# Binding a Two-Patch Groove on a Yeast EF-Hand Protein

The target is a protein from the yeast *Candida glabrata*, listed under the name "Candida glabrata strain CBS138 chromosome K complete sequence". Its sequence carries the loops typical of EF-hand proteins, a family best known for binding calcium.

Target sequence: MSGIRMSPARGSQLTEEQRQEIFEAFSLFDMNNDGYLDYHELKVAMRALGFDLSKREVLDLIDKHDNDRRRQIKYDDFFQEMGERMLKRDPVEEIKRAFQLFDKNGDKKITVQDLREVAQELGENLTMEECHAMIDEFDMDDDGAINEEEFISICMDN

The site covers two neighboring patches. The first, near the start of the chain, has Ala25, Leu28, Phe29, Val44 and Ala48 among its greasy residues, with Glu17, Glu21 and Glu24 close by. The second, in the later half, is a deeper hydrophobic groove lined by Leu101, Phe102, Leu115, Val118, Leu122, Met134, Phe138, Phe151 and Ile154. Acidic residues, including Glu130 and Glu137, sit along its rim.

The binder is a 63-residue miniprotein built mainly from two long helices, called helix 1 and helix 2 below.

Starting binder sequence: SSSSKEFLERVIERLKVRLSELIKEYREARKEGEDREKRRKLARKIFLLFVLLLEAAKELIEQ

Predicted starting complex, target first:
Amino acid sequence: MSGIRMSPARGSQLTEEQRQEIFEAFSLFDMNNDGYLDYHELKVAMRALGFDLSKREVLDLIDKHDNDRRRQIKYDDFFQEMGERMLKRDPVEEIKRAFQLFDKNGDKKITVQDLREVAQELGENLTMEECHAMIDEFDMDDDGAINEEEFISICMDN
Amino acid sequence: SSSSKEFLERVIERLKVRLSELIKEYREARKEGEDREKRRKLARKIFLLFVLLLEAAKELIEQ
Repeated sequence: MSGIRMSPARGSQLTEEQRQEIFEAFSLFDMNNDGYLDYHELKVAMRALGFDLSKREVLDLIDKHDNDRRRQIKYDDFFQEMGERMLKRDPVEEIKRAFQLFDKNGDKKITVQDLREVAQELGENLTMEECHAMIDEFDMDDDGAINEEEFISICMDN
Repeated sequence: SSSSKEFLERVIERLKVRLSELIKEYREARKEGEDREKRRKLARKIFLLFVLLLEAAKELIEQ
């Protein structure tokens, strides 16, 4: 039995899915797989979790935990910091901004056409059937499009 | 700056690889008849990754 506890109090308030998201974001951008993120990697990893910090805020976060003068943050400290932020954040405003990126014509809907165009821009060849299926997963009105309220529900896992 | 551009390009490439993996998982979940909750989770991850890639691409153009 150890008298040392990992900061599991923050982790125990997080869902398993939230913990996995933190791990995935870190792993995706730990480009040399050494268990640390530098400034640029940390900023992008935080964006992947929905947190858009200024340069100063990111550097301050690194400085807070940088005992080894690596100018990097290790996974355990990243997990603690992201866990605290996930428990406090209201992500609705970021989700609304993201909706505007999909809604290219401003009609307040993400259509099958919008989704297919986005996929093609990103190098993916989704079929019209696949785009319909993805929209149907969340479309409560069965109108073949996603409105802003439905998009918020998707991003907040409702 | 060219070094910021190079980093952002690497980020976009990694995100595209992850996107391809998630789309493959979604296709397999549909083919295997997995329940709607599993398909929803995968679709959610794909939508969020689209958002992140679109934001990264916009930032790259502004470089």

Every structure and every effect on binding described here is a model's reasoned guess; nothing was measured. Each round is compared with the working design, the best binder found up to that point.

## Round 1: Arg36 to Gln and Leu54 to Arg

Introducing Arg36 to Gln and Leu54 to Arg was predicted to lower binding to the target, so the working design stayed unchanged. Both residues are on helix 2. Arg36 had paired with the target's Glu137, while Gln36 only grazed it. Leu54 had rested against Leu101 and Val118. Arg54 found a salt bridge with Glu121 but also came near Lys104, a like charge. Placing a charge among greasy neighbors probably cost something, though the two changes can't be separated.

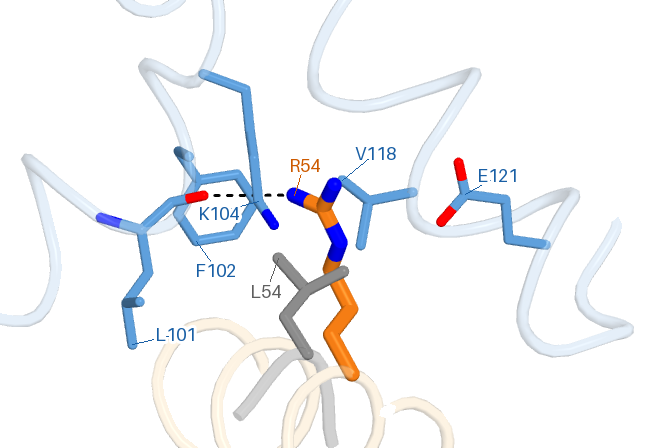
Leu54 to Arg, with the old side chain in gray, the new one in orange and target residues, including Leu101, Lys104, Val118 and Glu121, in blue. Each close-up shows one of several predicted models, with close polar atoms joined by dashes; a bond that most other predictions lack is treated as absent in the text.

## Round 2: Ile46 to Met, Phe47 to Pro and Leu54 to Val

The computed effect of Ile46 to Met, Phe47 to Pro and Leu54 to Val on binding was strongly negative, and the working design was kept. Phe47 had reached into the groove, touching Phe102, Leu115, Met134, Phe138 and Ile146. The model could not place the new side chains reliably, so their contacts can't be compared. Proline disrupts helices, and position 47 lies within helix 2, which makes it the likeliest culprit, but no variant tested it alone.

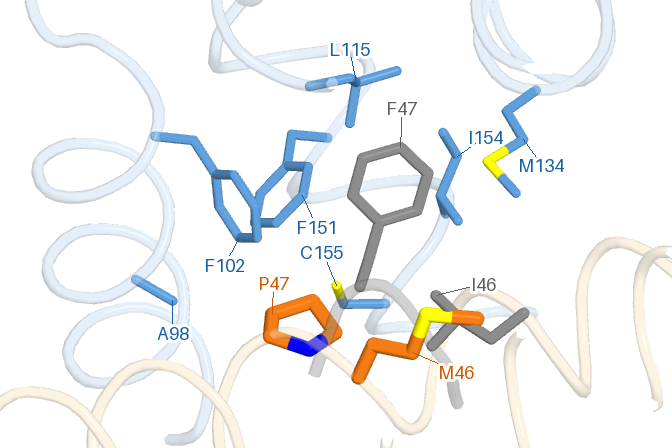
Phe47 to Pro and Ile46 to Met, near the target's Phe102, Leu115, Met134 and Phe151.

## Round 3: Lys41 to Arg and Leu54 to Phe

So here's the deal with the Lys41 to Arg and Leu54 to Phe variant: it was predicted to bind the target worse, and it was not carried forward. Phe54 kept Leu101 and Val118 and added Glu121 and Leu122. Arg41, though still positive, lost the salt bridge that Lys41 had made with Glu17. Elsewhere, the binder's Arg44 lost its hydrogen bonds to the backbone of Ile154 and Cys155. Which loss mattered most is unclear.

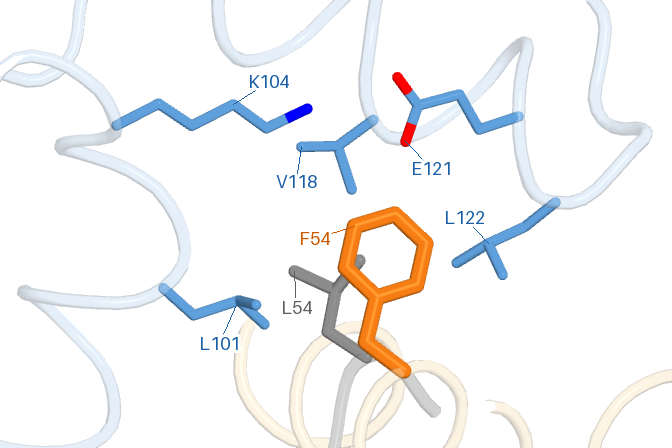
Leu54 to Phe, beside the target's Leu101, Val118, Glu121 and Leu122.

## Round 4: Val11 to Phe, Arg27 to Tyr and Phe50 to Leu

The binder bearing Val11 to Phe, Arg27 to Tyr and Phe50 to Leu was modelled as engaging the target less tightly than the working design, which remained in place. On helix 1, Phe11 still met Phe29 and Val44, but Tyr27 lost Arg27's salt bridge with Glu130 and its hydrogen bond to the backbone of Asn125. On helix 2, Leu50 kept Phe102 and Val118 but gave up Leu115, Ala119 and Leu122. The smaller Leu50 may have left the groove less well filled; the other changes cloud the picture.

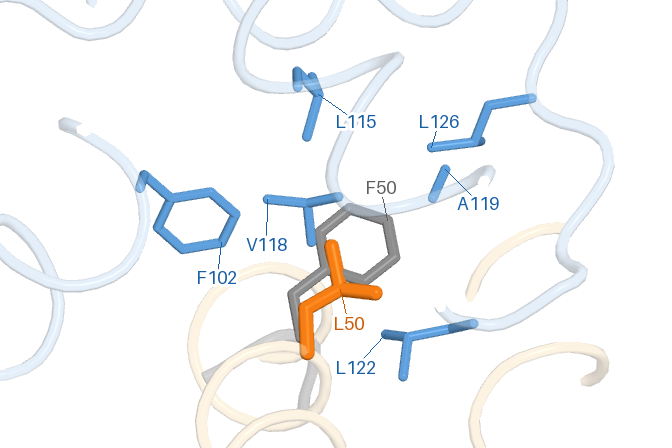
Phe50 to Leu, facing the target's Phe102, Leu115, Val118, Ala119 and Leu122.

## Round 5: Arg27 to Phe and Arg40 to His

Introducing Arg27 to Phe and Arg40 to His was predicted to lower binding to the target, and the working design stood. Phe27 lay against Glu130 and Met134, but an uncharged ring cannot replace the salt bridge to Glu130, a plausible cost. On helix 2, His40 lost Arg40's hydrogen bond to the backbone of Glu137 and its contact with Phe138. Either change could be responsible.

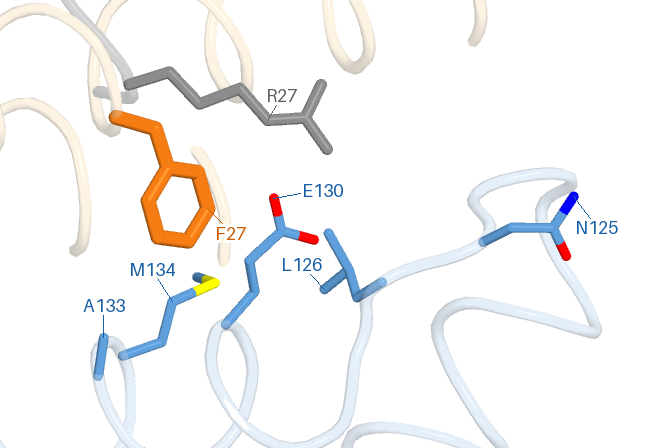
Arg27 to Phe, near the target's Asn125, Glu130 and Met134.

## Round 6: Ser4 to Glu and Phe50 to Met

The computed effect of Ser4 to Glu and Phe50 to Met on binding was positive, and this variant became the working design. Met50 touched the same five residues as Phe50: Phe102, Leu115, Val118, Ala119 and Leu122. Near the start of helix 1, Glu4 came only loosely near His40, where Ser4 had no steady contact. Methionine's flexible chain may suit the groove, but the contacts don't really explain the gain.

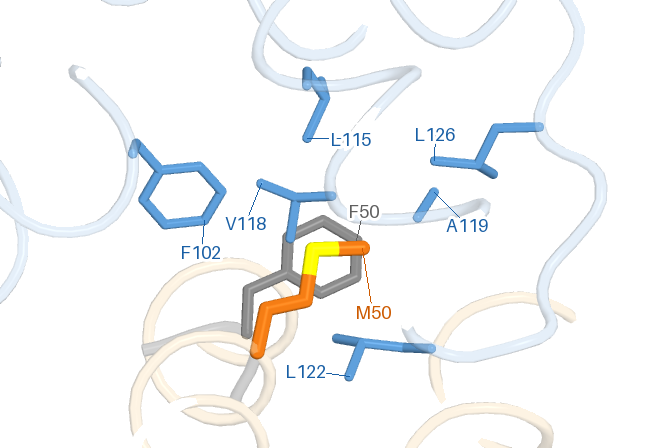
Phe50 to Met, among the target's Phe102, Leu115, Val118, Ala119 and Leu122.

## Round 7: Val11 to Lys and Phe47 to Trp

So here's the deal with the Val11 to Lys and Phe47 to Trp variant: it was predicted to bind the target better, and it became the new working design. Trp47 kept Phe47's partners, added Ile110, Phe151 and Ile154, and gained a hydrogen bond to the backbone of Met134. Lys11 gave up Phe29 and Val44 for a salt bridge with Glu21. The binder also shifted on the target, and Glu4 now paired with Arg47. The larger aromatic surface of Trp47 probably helped, but the credit can't be divided.

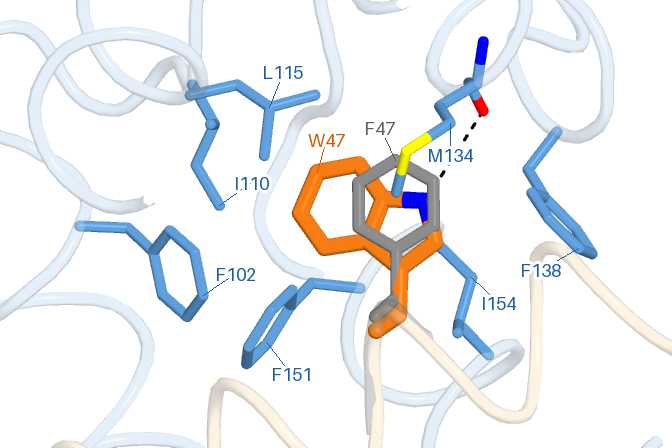
Phe47 to Trp, with the old binder laid onto the new pose and the target's Phe102, Met134, Phe151 and Ile154 among the residues drawn.

## Round 8: Arg40 to Leu and Trp47 to Leu

The binder bearing Arg40 to Leu and Trp47 to Leu was modelled as engaging the target less tightly than the working design, which was retained. Leu47 still met Phe102, Phe138, Phe151 and Ile154, but lost Ile110, Leu115, Met134, Ile146 and the backbone hydrogen bond. Leu40 kept its contacts with Glu137 and Phe138 without Arg40's hydrogen bond. Leucine is smaller than tryptophan and has no polar group, which may account for part of the drop.

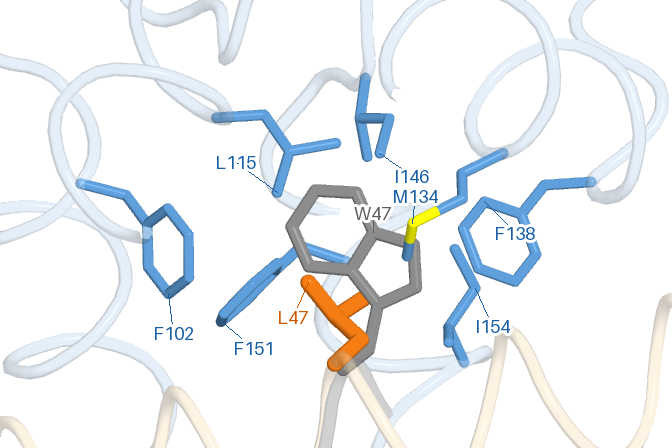
Trp47 to Leu, in the groove formed by the target's Phe102, Leu115, Met134, Phe138 and Phe151.

## Round 9: Ala43 to Leu, Leu54 to His and Lys58 to Asp

Introducing Ala43 to Leu, Leu54 to His and Lys58 to Asp was predicted to leave binding to the target intact, and the working design did not change. Leu43 reached Ala133, Met134 and Glu137 as well as Phe138. His54 kept Leu101, Phe102 and Val118, and added Leu122 and a hydrogen bond to Glu121. Asp58 still lay against Leu101. Contacts lost by the binder's Leu19, Tyr26 and Arg30 may have offset these additions.

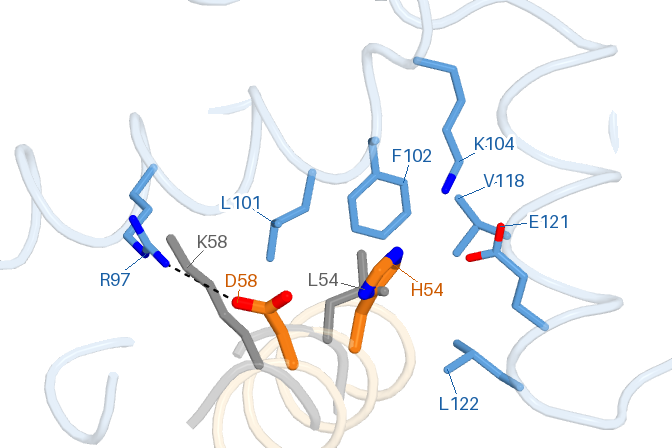
Leu54 to His and Lys58 to Asp, near the target's Leu101, Phe102, Val118 and Glu121.

## Round 10: Phe7 to Tyr and Lys11 to Phe

The computed effect of Phe7 to Tyr and Lys11 to Phe on binding was strongly negative, and neither change was kept. Phe7, on helix 1, had nestled against Glu21, Glu24, Ala25, Leu28 and Ala48. Tyr7 instead met His40 and hydrogen-bonded to Asp38. Phe11 lost the salt bridge with Glu21 and moved to Met31, His40, Glu41 and Val44. The whole pose shifted, perhaps partly because tyrosine's polar hydroxyl suits a greasy pocket poorly.

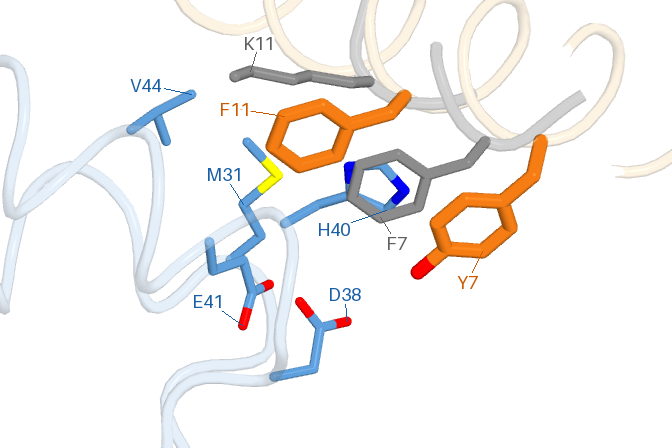
Phe7 to Tyr and Lys11 to Phe, with the old binder laid onto the new pose near the target's Met31, Asp38, His40 and Val44.

## Round 11: Phe7 to Ile and Val51 to Pro

So here's the deal with the Phe7 to Ile and Val51 to Pro variant: it was predicted to bind the target worse, and the working design was left alone. Ile7 kept Ala25 and Leu28 and added Phe29, but lost Glu21, Glu24 and Ala48. On helix 2, Pro51 kept Ala98 and exchanged Phe151 for Phe102. Isoleucine's smaller surface is one possible reason, and proline's strain on the helix could be another.

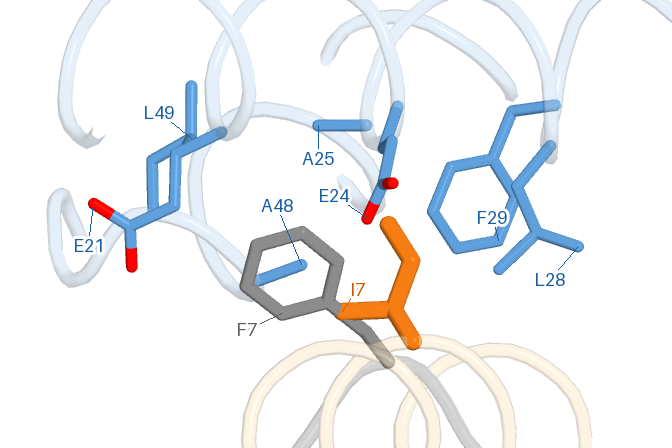
Phe7 to Ile, beside the target's Glu21, Glu24, Ala25, Leu28 and Ala48.

## Round 12: Ser3 to Gly, Leu48 to Gln and Val51 to Ala

The binder bearing Ser3 to Gly, Leu48 to Gln and Val51 to Ala was modelled as engaging the target more tightly than the previous working design, and it took over that role. Gln48 gave up Leu48's contact with Cys155 but hydrogen-bonded to the backbone of Ile154 and Asp157. Ala51 stayed in loose reach of Ala98, Phe102, Phe151 and Cys155, and Gly3 brushed Leu28 and Phe29. Gln48's polar side chain plausibly suits exposed backbone, though no variant isolates it.

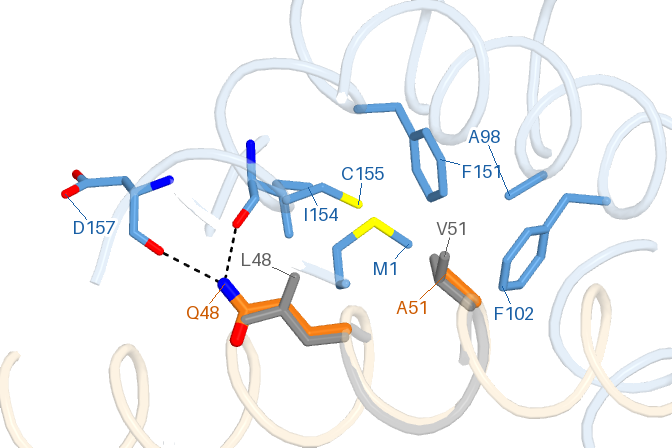
Val51 to Ala and Leu48 to Gln, near the target's Ala98, Phe151, Ile154 and Asp157.

## Round 13: Leu52 to Ala, Lys58 to Glu and Glu59 to Lys

Introducing Leu52 to Ala, Lys58 to Glu and Glu59 to Lys was predicted to leave binding to the target intact, so the working design held. All three residues are on helix 2. Leu52 had only skimmed Glu17, and Ala52 touched nothing. Glu58 still lay against Leu101, and residue 59 had no steady contact either way. With so little at stake in these contacts, a flat result is unsurprising.

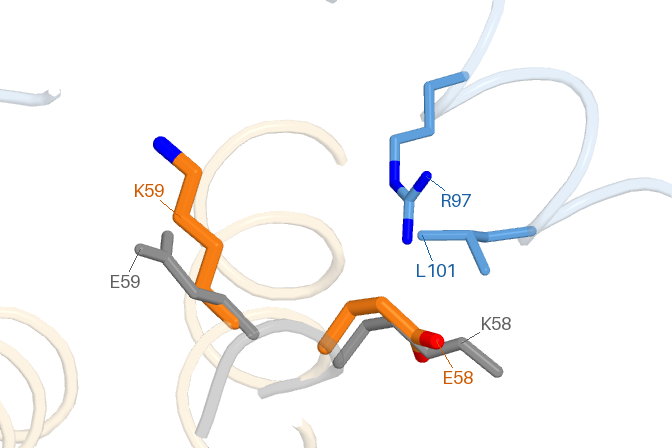
Lys58 to Glu and Glu59 to Lys, with the target's Arg97 and Leu101.

## Round 14: Ala56 to Asn and Glu59 to Lys

The computed effect of Ala56 to Asn and Glu59 to Lys on binding was neutral, and the working design carried on. Neither position, both late in helix 2, had a steady target contact before or after. The binder's Arg14 lost its salt bridge with Glu24, without a visible penalty.

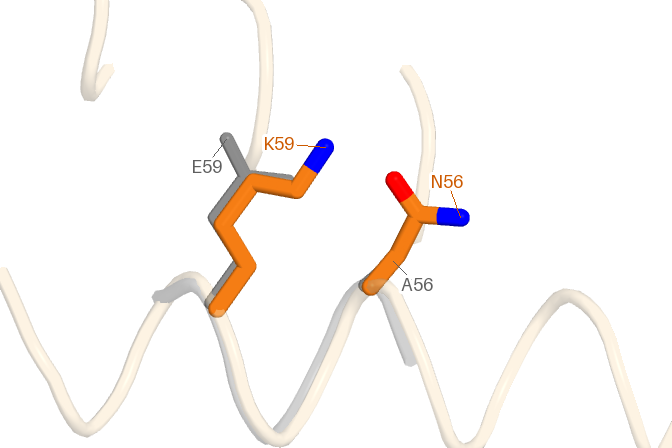
Glu59 to Lys and Ala56 to Asn, with no target residue close enough to be drawn.

## Round 15: Glu6 to Asp, Ala43 to Ser and Glu55 to Asp

So here's the deal with the Glu6 to Asp, Ala43 to Ser and Glu55 to Asp variant: it was predicted to bind the target about the same, so nothing was carried forward. Asp6 kept its contact with Leu28, and Ser43 stayed at the fringe of Met134, Glu137 and Phe138. Asp55 left Glu94, a like charge, for a salt bridge with Arg97, but lost the hydrogen bond to the backbone of Ala98. Those effects may have cancelled.

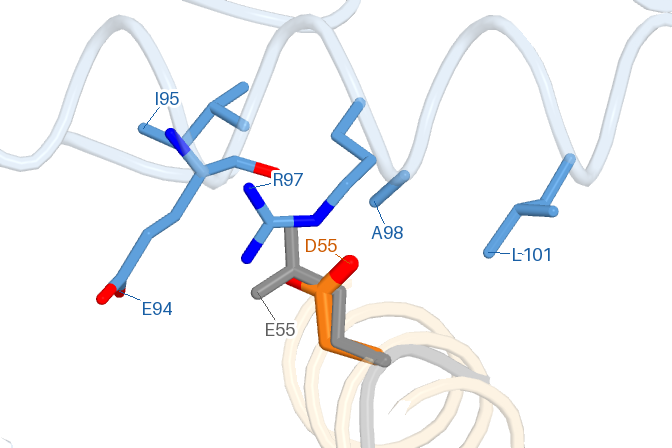
Glu55 to Asp, near the target's Glu94, Arg97 and Ala98.

## Round 16: Glu4 to Arg, Glu6 to Phe and Arg27 to Lys

The binder bearing Glu4 to Arg, Glu6 to Phe and Arg27 to Lys was modelled as engaging the target as tightly as the working design, which stayed put. Arg4 lost the salt bridge with Arg47 but hydrogen-bonded to the backbone of Ala48. Phe6 still met Leu28. Lys27 preserved both the salt bridge with Glu130 and the hydrogen bond to Asn125's backbone, as its matching charge would allow.

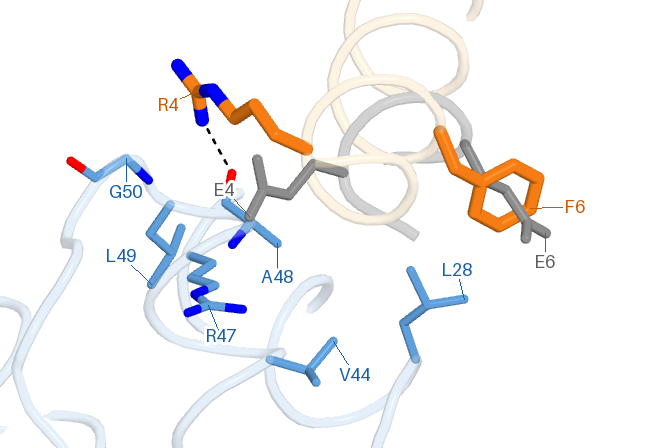
Glu4 to Arg and Glu6 to Phe, near the target's Leu28, Arg47, Ala48 and Gly50.

## Round 17: Glu6 to Gln and Arg39 to Ala

Introducing Glu6 to Gln and Arg39 to Ala was predicted to leave binding to the target intact, and the working design remained. Gln6 held on to Leu28. Ala39 lost Arg39's salt bridge with Glu137, but the neighboring Arg40 picked one up, which may have covered the loss.

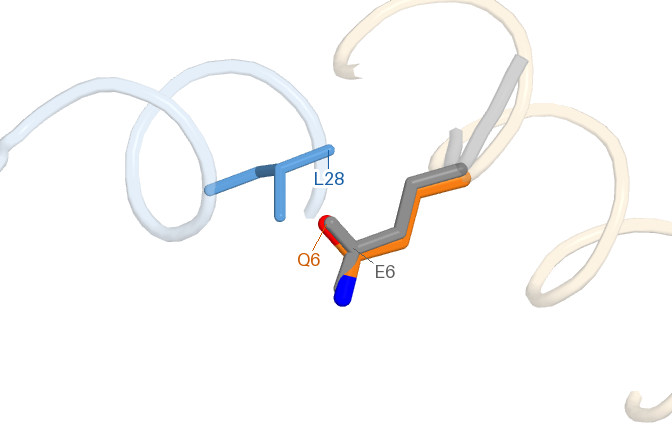
Glu6 to Gln, beside the target's Leu28.

## Round 18: Glu6 to Asp and Arg10 to Lys

The computed effect of Glu6 to Asp and Arg10 to Lys on binding was neutral, and the working design was not replaced. Asp6 sat more loosely by Leu28. Lys10 kept the positive charge and the same slight contact with Glu24 and Leu28 as Arg10.

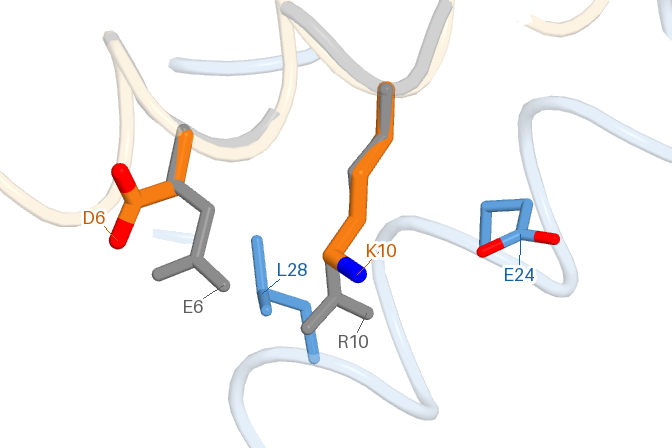
Arg10 to Lys and Glu6 to Asp, near the target's Glu24 and Leu28.

## The final design

The best design overall is the one from Round 12, which combines Ser3 to Gly, Ser4 to Glu, Val11 to Lys, Phe47 to Trp, Leu48 to Gln, Phe50 to Met and Val51 to Ala. It is predicted to bind far better than the starting binder.

Final binder sequence: SSGEKEFLERKIERLKVRLSELIKEYREARKEGEDREKRRKLARKIWQLMALLLEAAKELIEQ

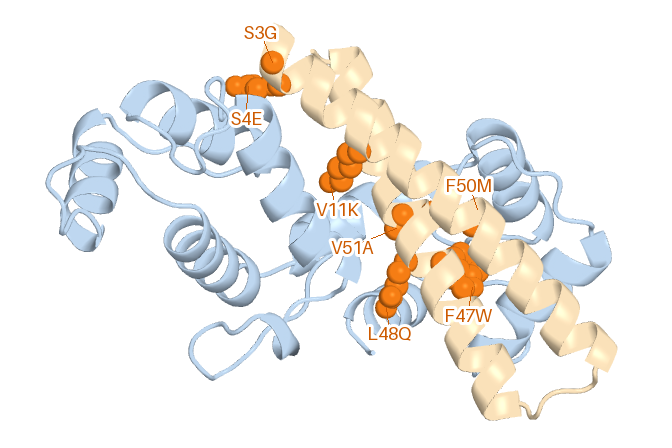
The whole final complex, with the target in pale blue, the binder in pale orange and the side chains that differ from the start as orange spheres.

## What this target wants from a binder

The predictions favor a binder that fills the groove with helix 2. Position 47 appears to want a large aromatic, with tryptophan the best seen; leucine and proline both appeared in weaker variants. Position 50 favors a long, greasy side chain such as methionine. Position 54 sits well as leucine, and histidine was tolerated, whereas arginine, phenylalanine and valine all came in losing combinations.

On helix 1, Phe7 fits the first patch, and neither tyrosine nor isoleucine replaced it successfully. Lysine at position 11 can pair with Glu21. Position 27 seems to need a positive charge for Glu130: lysine held up, but tyrosine and phenylalanine came in weaker variants. Arg40 also looks worth keeping, and glutamine at position 48 offers hydrogen bonds to the target's backbone.

Positions 6, 10, 56 and 59 appear forgiving, which leaves them free for other needs. The main things to avoid are proline within helix 2, undersized residues in the groove, and the loss of positive charges that face the acidic rim. Since most changes were tested in combination, these remain leanings of a model, not settled rules.